# Antibody Fv design against an Enterobacter cloacae tetratricopeptide repeat protein

The target is a tetratricopeptide repeat protein from Enterobacter cloacae, possibly a single domain of it. The site spans several helices and their adjoining loops, mixing exposed tyrosines with charged and polar side chains. All structures and binding effects described here are computed, not measured.

Target: MRLLFFLFIISATSCVSQPTNIDLATETNADDLYTIANMYSSGFGAPKDIGTAFKLYEKAARLGNVDAQLAVGDFYYDGTEVQRSYSKARYWYEKSARGGNAISQSNLGYMYLNGEGVSVDNKPARFWFELAVKQGDPAAECFFGV

Starting Fv: VH: EVQLQESGAELMKPGASVKISCKATGYTFTSYWIEWIKQRPGHSLEWIGEINPKNGETYYNEKVKGKVTFTADASSNTAYMQLSSLTSEDSAVYYCARFSPTEDYWGQGTTLTVSS VL: DIELTQSPATLSVTPGDSVSLSCRASQSVRRRLHWYQQKSHESPRLLIKYASELVSGIPSRFSGSGSGTDFTLSINSVETEDFGVYFCQQRFRLPRTFGGGTKLDIK

Here is the predicted structure of the unmutated complex.
């Protein structure tokens, strides 16, 4: 309904064939939803609207976009648009981490190291950090360098 | 508006226990975590821990394990921090706070003095 | 625990001067670094959230920058009401930690 984007590729002579609106309620492509959510989150390409960004990230995350799963995890970790919950953050970080997202693997490792939403357990912490290191994540490299 | 009102100053003897209250008004009490922070005179702020008033979930700074217990009473919109086995190192100002991505609200602080 | 090191410990300035305060984290906190002002006998007041976002109602002479491990709070043209102690705080990992503070004094 709202959240409609105007493509400004030809602002002086708008092309009639270009959609002036994207129906976000019917969009089912997870990567497209993630891209649009980023526009609302940053205010670049759309008016900044964190509430709308969260709804789009959540839909993209449920559809399997691993970067959106990281984003939803961050919303629960910080308490942005939702009450802060480390257990829900861990749930979404784990889905993202199993999908190969290195930041989520590192985040999950730290959650086990620090007892955030789980009991402190260095064994799973090391497991997730090792996966993140293989992808060159600096935070995981710091853990092993100590 | 949003307010966190703490209980008044306490003068206590070593070995005693004390319970500091933090009454919340102006928002839905169970929607936000309550944070507890200690500040000794001339020192920086030290995070003690937090409680979720919705379900009673807590996180404590490891440095205060066994010293501190948090509770929350949703019917009175009040969070509590109990300190046990008081020593002179517990003499400080204690704040409750509500952190969020958008705004902070802090209580006025409760001064605890533990003297022999 | 993530240690936050603030420098300098004390900064003496004249109203109208511009200043920068440093906060360094022992490991990355990404941008989950916040700045507080505390005046004598008062509760801390949040100035900057997420490294660089000015809190509603805070004067625009305050700004923040940085990410990862190195962060800066800047005050453009210090006013007399700005004197006090400034703390950084990280909310990236438990336990939450604060820096040791920078005292901003009138010269």
């Amino acid at each position: 309904m709202r959240l409609l984007f105007f493509l400004f590729i030809i602002s002086a002579t708008s092309c009639v064939s270009q959609p002036t609106n994207i129906d976000l309620a019917t969009e089912t492509n997870a990567d497209d939803l993630y891209t649009i959510a980023n526009m609302y989150s940053s205010g670049f390409g759309a008016p900044k609207d964190i509430g709308t960004a969260f709804k789009l990230y959540e839909k993209a995350a449920r559809l399997g976009n691993v970067d959106a799963q990281l984003a939803v995890g961050d919303f629960y970790y910080d308490g942005t648009e939702v009450q802060r919950s480390y257990s829900k953050a861990r749930y979404w970080y784990e889905k993202s981490a199993r999908g190969g997202n290195a930041i989520s693997q590192s985040n999950l490792g730290y959650m086990y190291l620090n007892g955030e939403g789980v009991s402190v357990d260095n064994k799973p912490a090391r497991f997730w950090f090792e996966l993140a290191v293989k992808q060159g994540d600096p935070a995981a490299e710091c853990f092993f360098g100590v | 508006e949003v307010q966190l009102q703490e209980s008044g100053a306490e003068l206590m003897k070593p070995g005693a226990s004390v319970k500091i209250s933090c009454k919340a008004t102006g928002y839905t009490f169970t929607s936000y975590w309550i944070e507890w922070i200690k500040q000794r005179p001339g020192h920086s702020l030290e995070w003690i821990g937090e409680i979720n008033p919705k379900n009673g979930e807590t996180y404590y700074n490891e440095k205060v394990k066994g010293k501190v217990t948090f509770t929350a009473d949703a019917s009175s919109n009040t969070a509590y921090m109990q300190l046990s086995s008081l020593t002179s190192e517990d003499s400080a100002v204690y704040y409750c706070a509500r952190f969020s991505p958008t705004e902070d609200y802090w209580g006025q602080g409760t001064t605890l003095t533990v003297s022999s | 625990d993530i240690e936050l090191t603030q420098s300098p410990a004390t900064l003496s300035v004249t109203p109208g001067d511009s200043v920068s305060l440093s906060c360094r984290a022992s490991q990355s906190v990404r941008r989950r670094l916040h700045w507080y002002q505390q005046k004598s006998h008062e509760s801390p007041r949040l100035l900057i959230k997420y490294a660089s976002e000015l809190v509603s109602g805070i004067p625009s002479r305050f700004s923040g920058s940085g990410s990862g491990t190195d962060f800066t709070l800047s005050i453009n043209s210090v006013e007399t009401e700005d004197f006090g102690v400034y703390f950084c705080q990280q909310r990236f990992r438990l336990p939450r930690t604060f820096g040791g503070g920078t005292k901003l004094d009138i010269k």

Numbering runs sequentially along each chain. Antibody residues are marked VH or VL, and all others belong to the target. In the starting model, VH meets the loop bearing Q83 and R84, while VL reaches D74, Y77, D78, N107, Y110 and E116. Both chains touch Y86. Each variant is built on and compared with the reference, the best design so far.

## 1. VL R93E/L94F

VL R93E/L94F is expected to hurt binding severely. In the reference, these CDR-L3 residues are both engaged: VL R93 lies against Y110, and VL L94 rests on Y86 and E116, hydrogen bonding to the latter through its backbone. The variant has no reliable pose. A new acid near E116 or a bulky ring beside Y86 could be responsible. The starting design remains the reference.

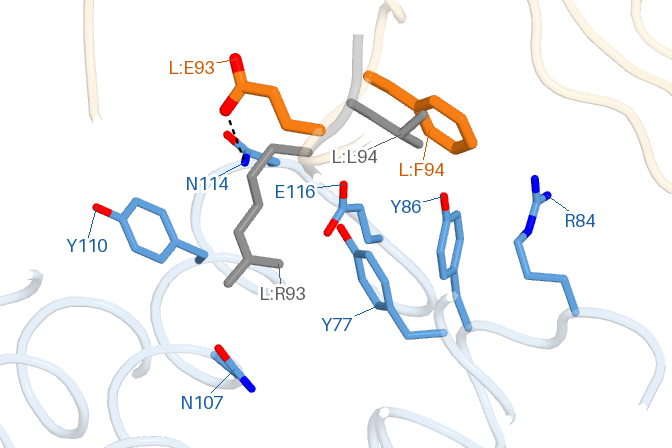
VL R93E/L94F near target Y86, Y110 and E116, with old side chains gray, new ones orange and target residues blue. In every panel, a dashed line is a polar contact in that particular model; the description keeps to bonds found in a majority of the models.

## 2. VH Y32H/VL Q27H

The pair VH Y32H/VL Q27H is expected to help and becomes the reference. In CDR-H1, VH H32 only grazes Q83, as the tyrosine did. In CDR-L1, VL Q27 brushed Y110, whereas the histidine has no lasting contact. VL F92 newly settles against Y110, which may contribute, but the substituted residues' own contacts do not explain the gain.

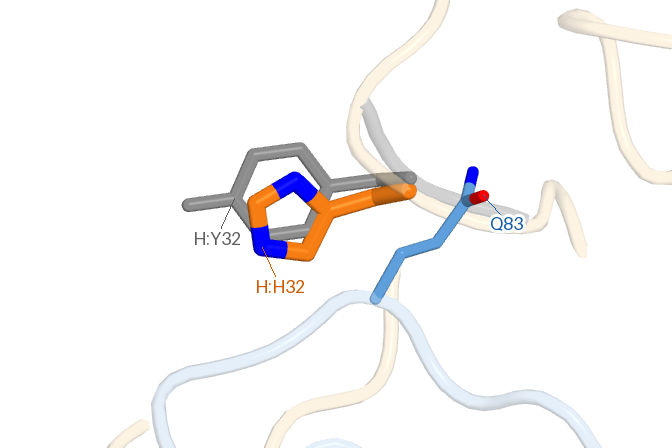
VH Y32H beside target Q83.

## 3. VL L94E/R96V

A large loss of binding is expected from VL L94E/R96V. It removes the leucine's packing on Y86 and the arginine's hydrogen bond to the same residue, and no dependable pose emerges. VL R96 sits close to the like-charged R84, but any relief from removing that charge seems outweighed. Glutamate may also be unwelcome near E116. Neither substitution is kept.

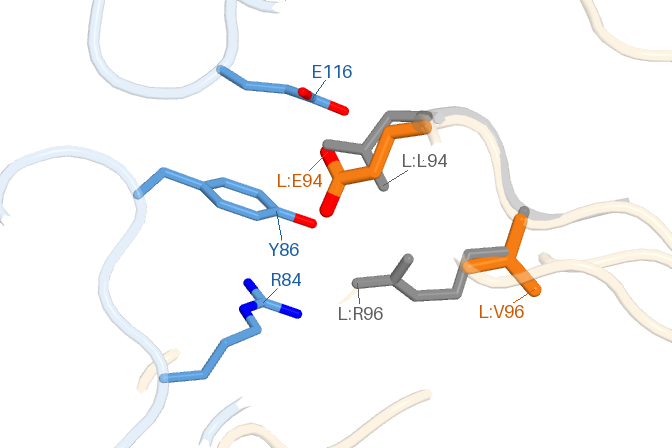
VL L94E/R96V laid onto the reference pose, with target R84, Y86 and E116.

## 4. VH Y59H/VL F92R

VH Y59H/VL F92R is expected to hurt, so the reference stands. Histidine at VH 59, in CDR-H2, still packs against Y86. VL R92 keeps the backbone hydrogen bond to Y77 but trades Y110 packing for a hydrogen bond to N107. Meanwhile, VL R30 loses its bond to N107, VL R93 leaves N114, and VH E35 gains a salt bridge to R84. Losing the aromatic contact is one plausible cost, though the VH substitution may share the blame.

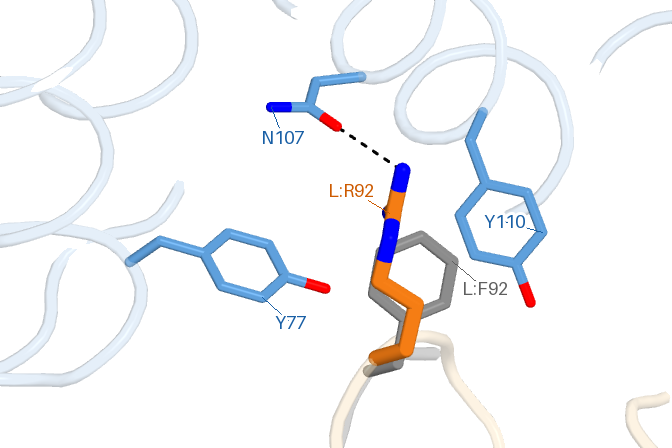
VL F92R among target Y77, N107 and Y110.

## 5. VH P101A/VL F92I

Together, VH P101A/VL F92I are expected to hurt binding and are dropped. The CDR-H3 proline covers D78, G79 and T80, while alanine reaches only T80. VL I92 holds the backbone bond to Y77 but misses Y110. New contacts form elsewhere (VH E35 with R84, VH E50 with Y86, VL R30 with I103), apparently without compensating. Both replacements of VL F92 give up Y110, suggesting that the ring matters, although neither is tested alone.

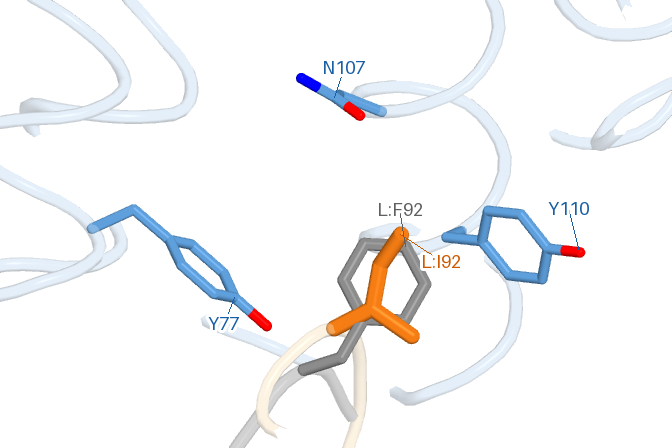
VL F92I with target Y77, N107 and Y110.

## 6. VH F99L/VL R30Q

VH F99L/VL R30Q is expected to help, and both substitutions enter the reference. Neither residue at VH 99, in CDR-H3, contacts the target consistently here. In CDR-L1, the hydrogen bond from VL R30 to N107 gives way to light contact between glutamine and I103 and N107. VH E35 gains a salt bridge to R84, perhaps given room by the smaller leucine. That bridge also appears in variants 4 and 5, so it does not guarantee improvement.

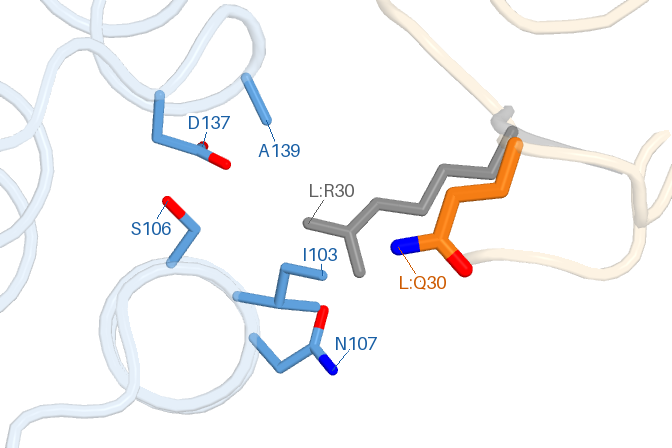
VL R30Q near target I103, N107 and D137.

## 7. VL R93Y

On its own, VL R93Y is expected to hurt greatly and is not kept. In the current reference, the arginine packs against Y77, N107 and Y110, hydrogen bonds to Y77 and to N107, including its backbone, and forms a salt bridge with E116. The tyrosine variant cannot be placed with confidence. A rigid, neutral ring probably cannot reproduce what a long, flexible cation does here.

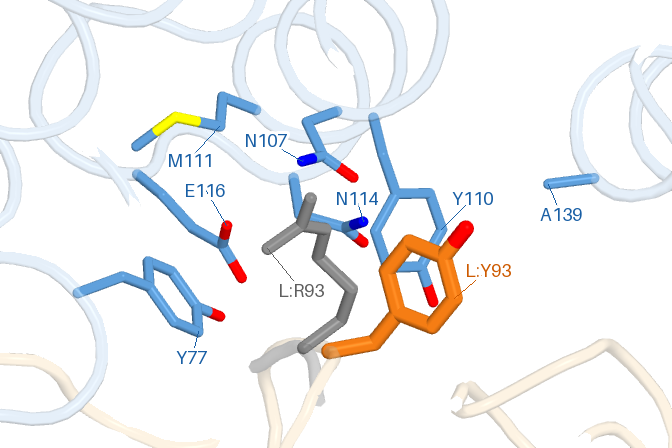
VL R93Y laid onto the reference pose, with target Y77, N107, Y110 and E116.

## 8. VL R93K

VL R93K is expected to hurt as well, though less than tyrosine, and the arginine stays. Lysine preserves the charge, yet it only leans on N114, abandoning the contacts with Y77, N107, Y110 and E116. Charge alone therefore seems insufficient. The position probably needs arginine's flat guanidinium group, which can donate several hydrogen bonds while lying against aromatic rings.

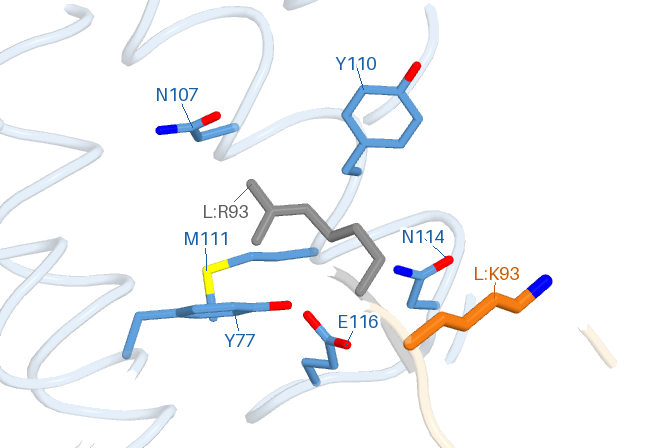
VL R93K amid target Y77, N107, Y110, N114 and E116.

## 9. VL L94H

The single substitution VL L94H is expected to help and is carried forward. Histidine retains leucine's packing on Y86 and E116 and its backbone bond to E116. It adds a hydrogen bond to Y86 and a backbone bond to N114. Farther away, VL H27 gains contact with V146 and VL S28 with A139. A compact ring that both packs and hydrogen bonds appears to suit this partly polar spot. Phenylalanine and glutamate fare poorly here, but only alongside other substitutions.

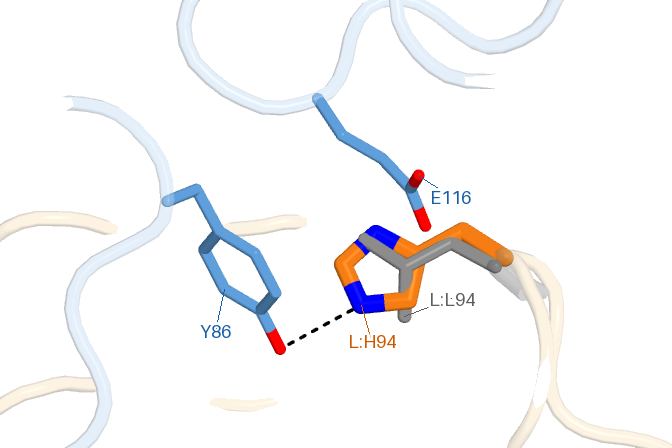
VL L94H beside target Y86 and E116.

## 10. VH E50D/VL H27Y

Binding is expected to suffer with VH E50D/VL H27Y, leaving the reference unchanged. In CDR-H2, the shorter aspartate keeps the salt bridge to R84 but loses glutamate's hydrogen bond and packing with Y86. VL Y27 meets F143 instead of C142 and V146. Also lost are VH W33 packing on Y86, the VH E35 bridge to R84 and the VL H94 bond to N114. Glutamate's reach may organize this cluster, but the two effects cannot be separated.

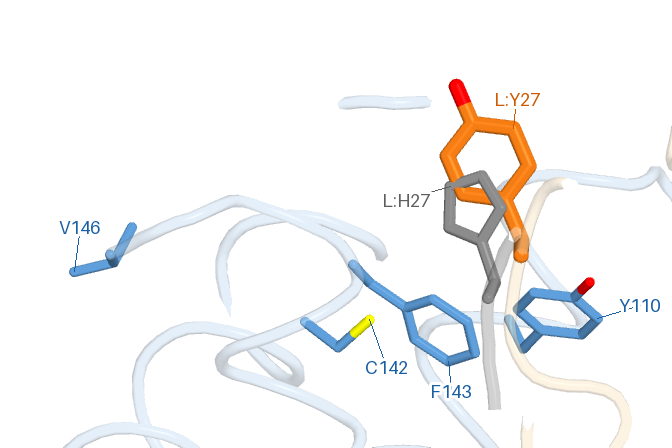
VL H27Y near target C142, F143 and V146.

## 11. VL Q30W/Y50N

VL Q30W/Y50N is expected to hurt badly and is discarded. By this stage, VL Q30 hydrogen bonds to N107, while VL Y50 in CDR-L2 only skims D78. The variant yields no trustworthy pose. Tryptophan may crowd the surface around N107, or the tyrosine may support neighboring antibody loops despite its faint target contact.

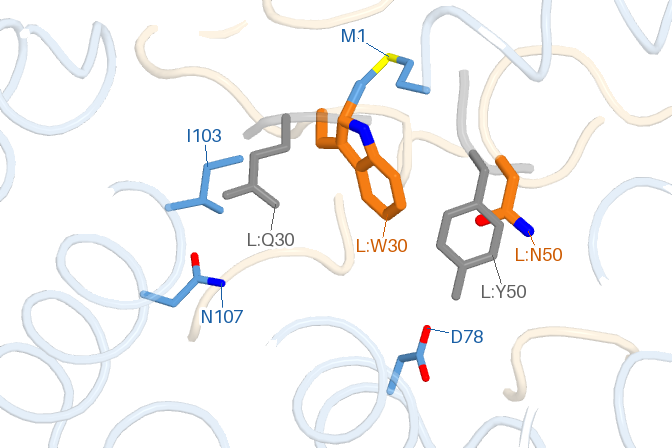
VL Q30W/Y50N with target D78, I103 and N107.

## 12. VH K54E/VL Q30R

The combination VH K54E/VL Q30R is expected to hurt and is not adopted. VH 54, in CDR-H2, hardly reaches Q83 with either charge. The restored VL R30 keeps the N107 bond and adds a salt bridge to D137. VH Y59 gains contact with E116, VL Y50 with D78 and VL R93 with N114. Against this, VH E50 loses its packing on Y86, VL H27 leaves V146, and VL H94 loses its bond to N114. The new contacts may come at the expense of fit elsewhere.

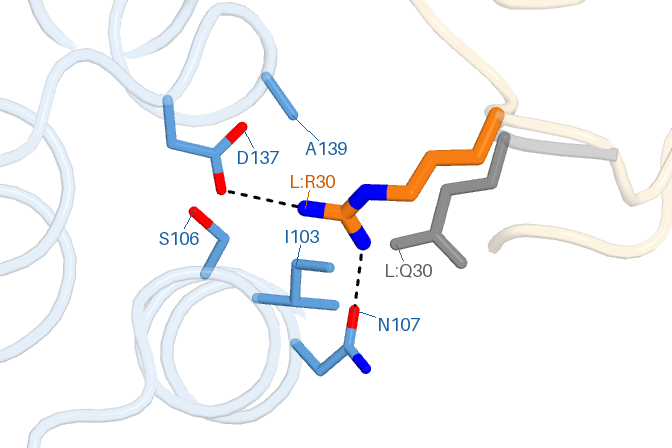
VL Q30R with target I103, S106, N107 and D137.

## 13. VH E103R/VL Q30R

VH E103R/VL Q30R is likewise expected to hurt, and the reference holds. VH 103, in CDR-H3, has no persistent target contact before or after. VL R30 hydrogen bonds to S106 and N107 and bridges to D137, but VH W33 and VH E50 both lose hold of Y86. Two losses sharing this arginine, plus the gain in variant 6, point toward glutamine at VL 30, although each comparison includes a VH substitution.

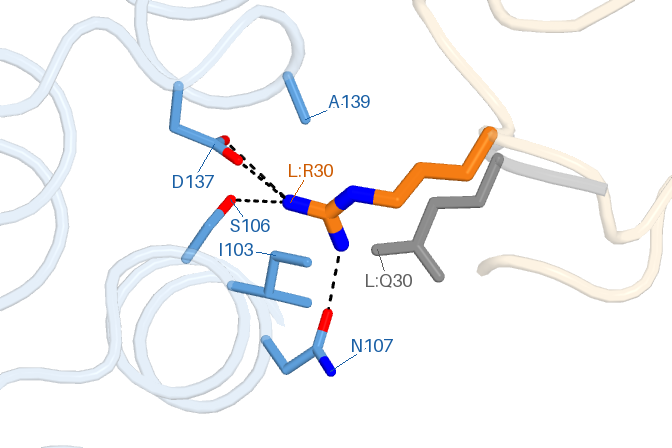
VL Q30R near target S106, N107 and D137.

## 14. VH S31K

VH S31K is expected to make little difference, so serine is retained. At this CDR-H1 position, a glancing contact with Q83 becomes a backbone hydrogen bond, while VL H27 loses contact with V146. A backbone bond needs no particular side chain, which may explain why lysine offers no advantage.

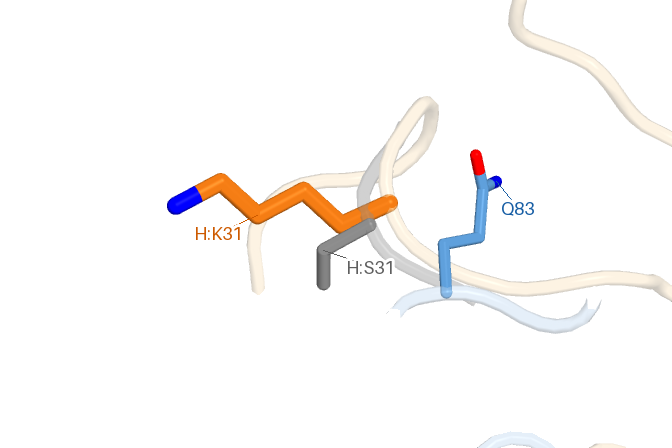
VH S31K next to target Q83.

## The best design and what the predictions favor

The best design is variant 9, carrying VH Y32H/F99L and VL Q27H/R30Q/L94H. It is expected to bind far better than the start, and its interface is modelled with confidence.

Its sequence: VH: EVQLQESGAELMKPGASVKISCKATGYTFTSHWIEWIKQRPGHSLEWIGEINPKNGETYYNEKVKGKVTFTADASSNTAYMQLSSLTSEDSAVYYCARLSPTEDYWGQGTTLTVSS VL: DIELTQSPATLSVTPGDSVSLSCRASHSVQRRLHWYQQKSHESPRLLIKYASELVSGIPSRFSGSGSGTDFTLSINSVETEDFGVYFCQQRFRHPRTFGGGTKLDIK

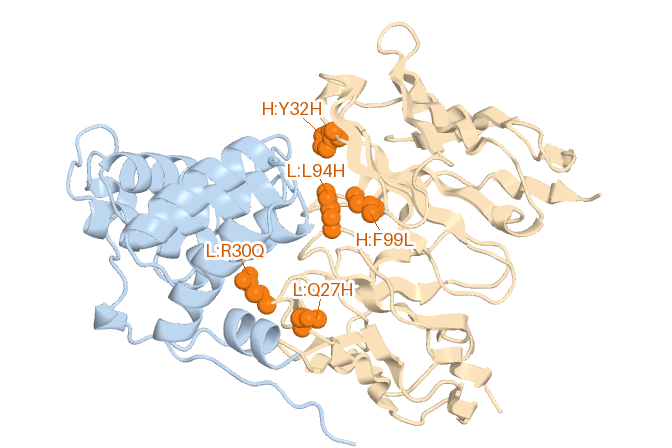
The whole final complex, with the target pale blue, the Fv pale orange and side chains that differ from the start as orange spheres.

The predictions favor close engagement of R84 and Y86. Glutamates at VH 35 and VH 50 pair with R84, and VH W33 packs on both residues. VH E50, VH Y59, VL H94 and VL R96 further surround Y86. The clearest single gain is a small, hydrogen-bonding ring at VL 94.

The clearest requirement is arginine at VL 93, even though its modelled contacts vary and reduce to Y110 packing in the final complex. Paired substitutions give weaker support for an aromatic ring at VL 92, proline at VH 101 and a modest, neutral amide at VL 30. The salt bridges from VL R32 to D74 and D78, and the hydrogen bonds from VH T30 and VH N52 to Q83, are present at both start and finish but remain untested.

The predictions argue against replacing VL R93, even with lysine. More tentatively, they disfavor acids at VL 93 or VL 94, bulk at VL 30, a shorter acid at VH 50, and reaching for D137 at the cost of contacts around Y86.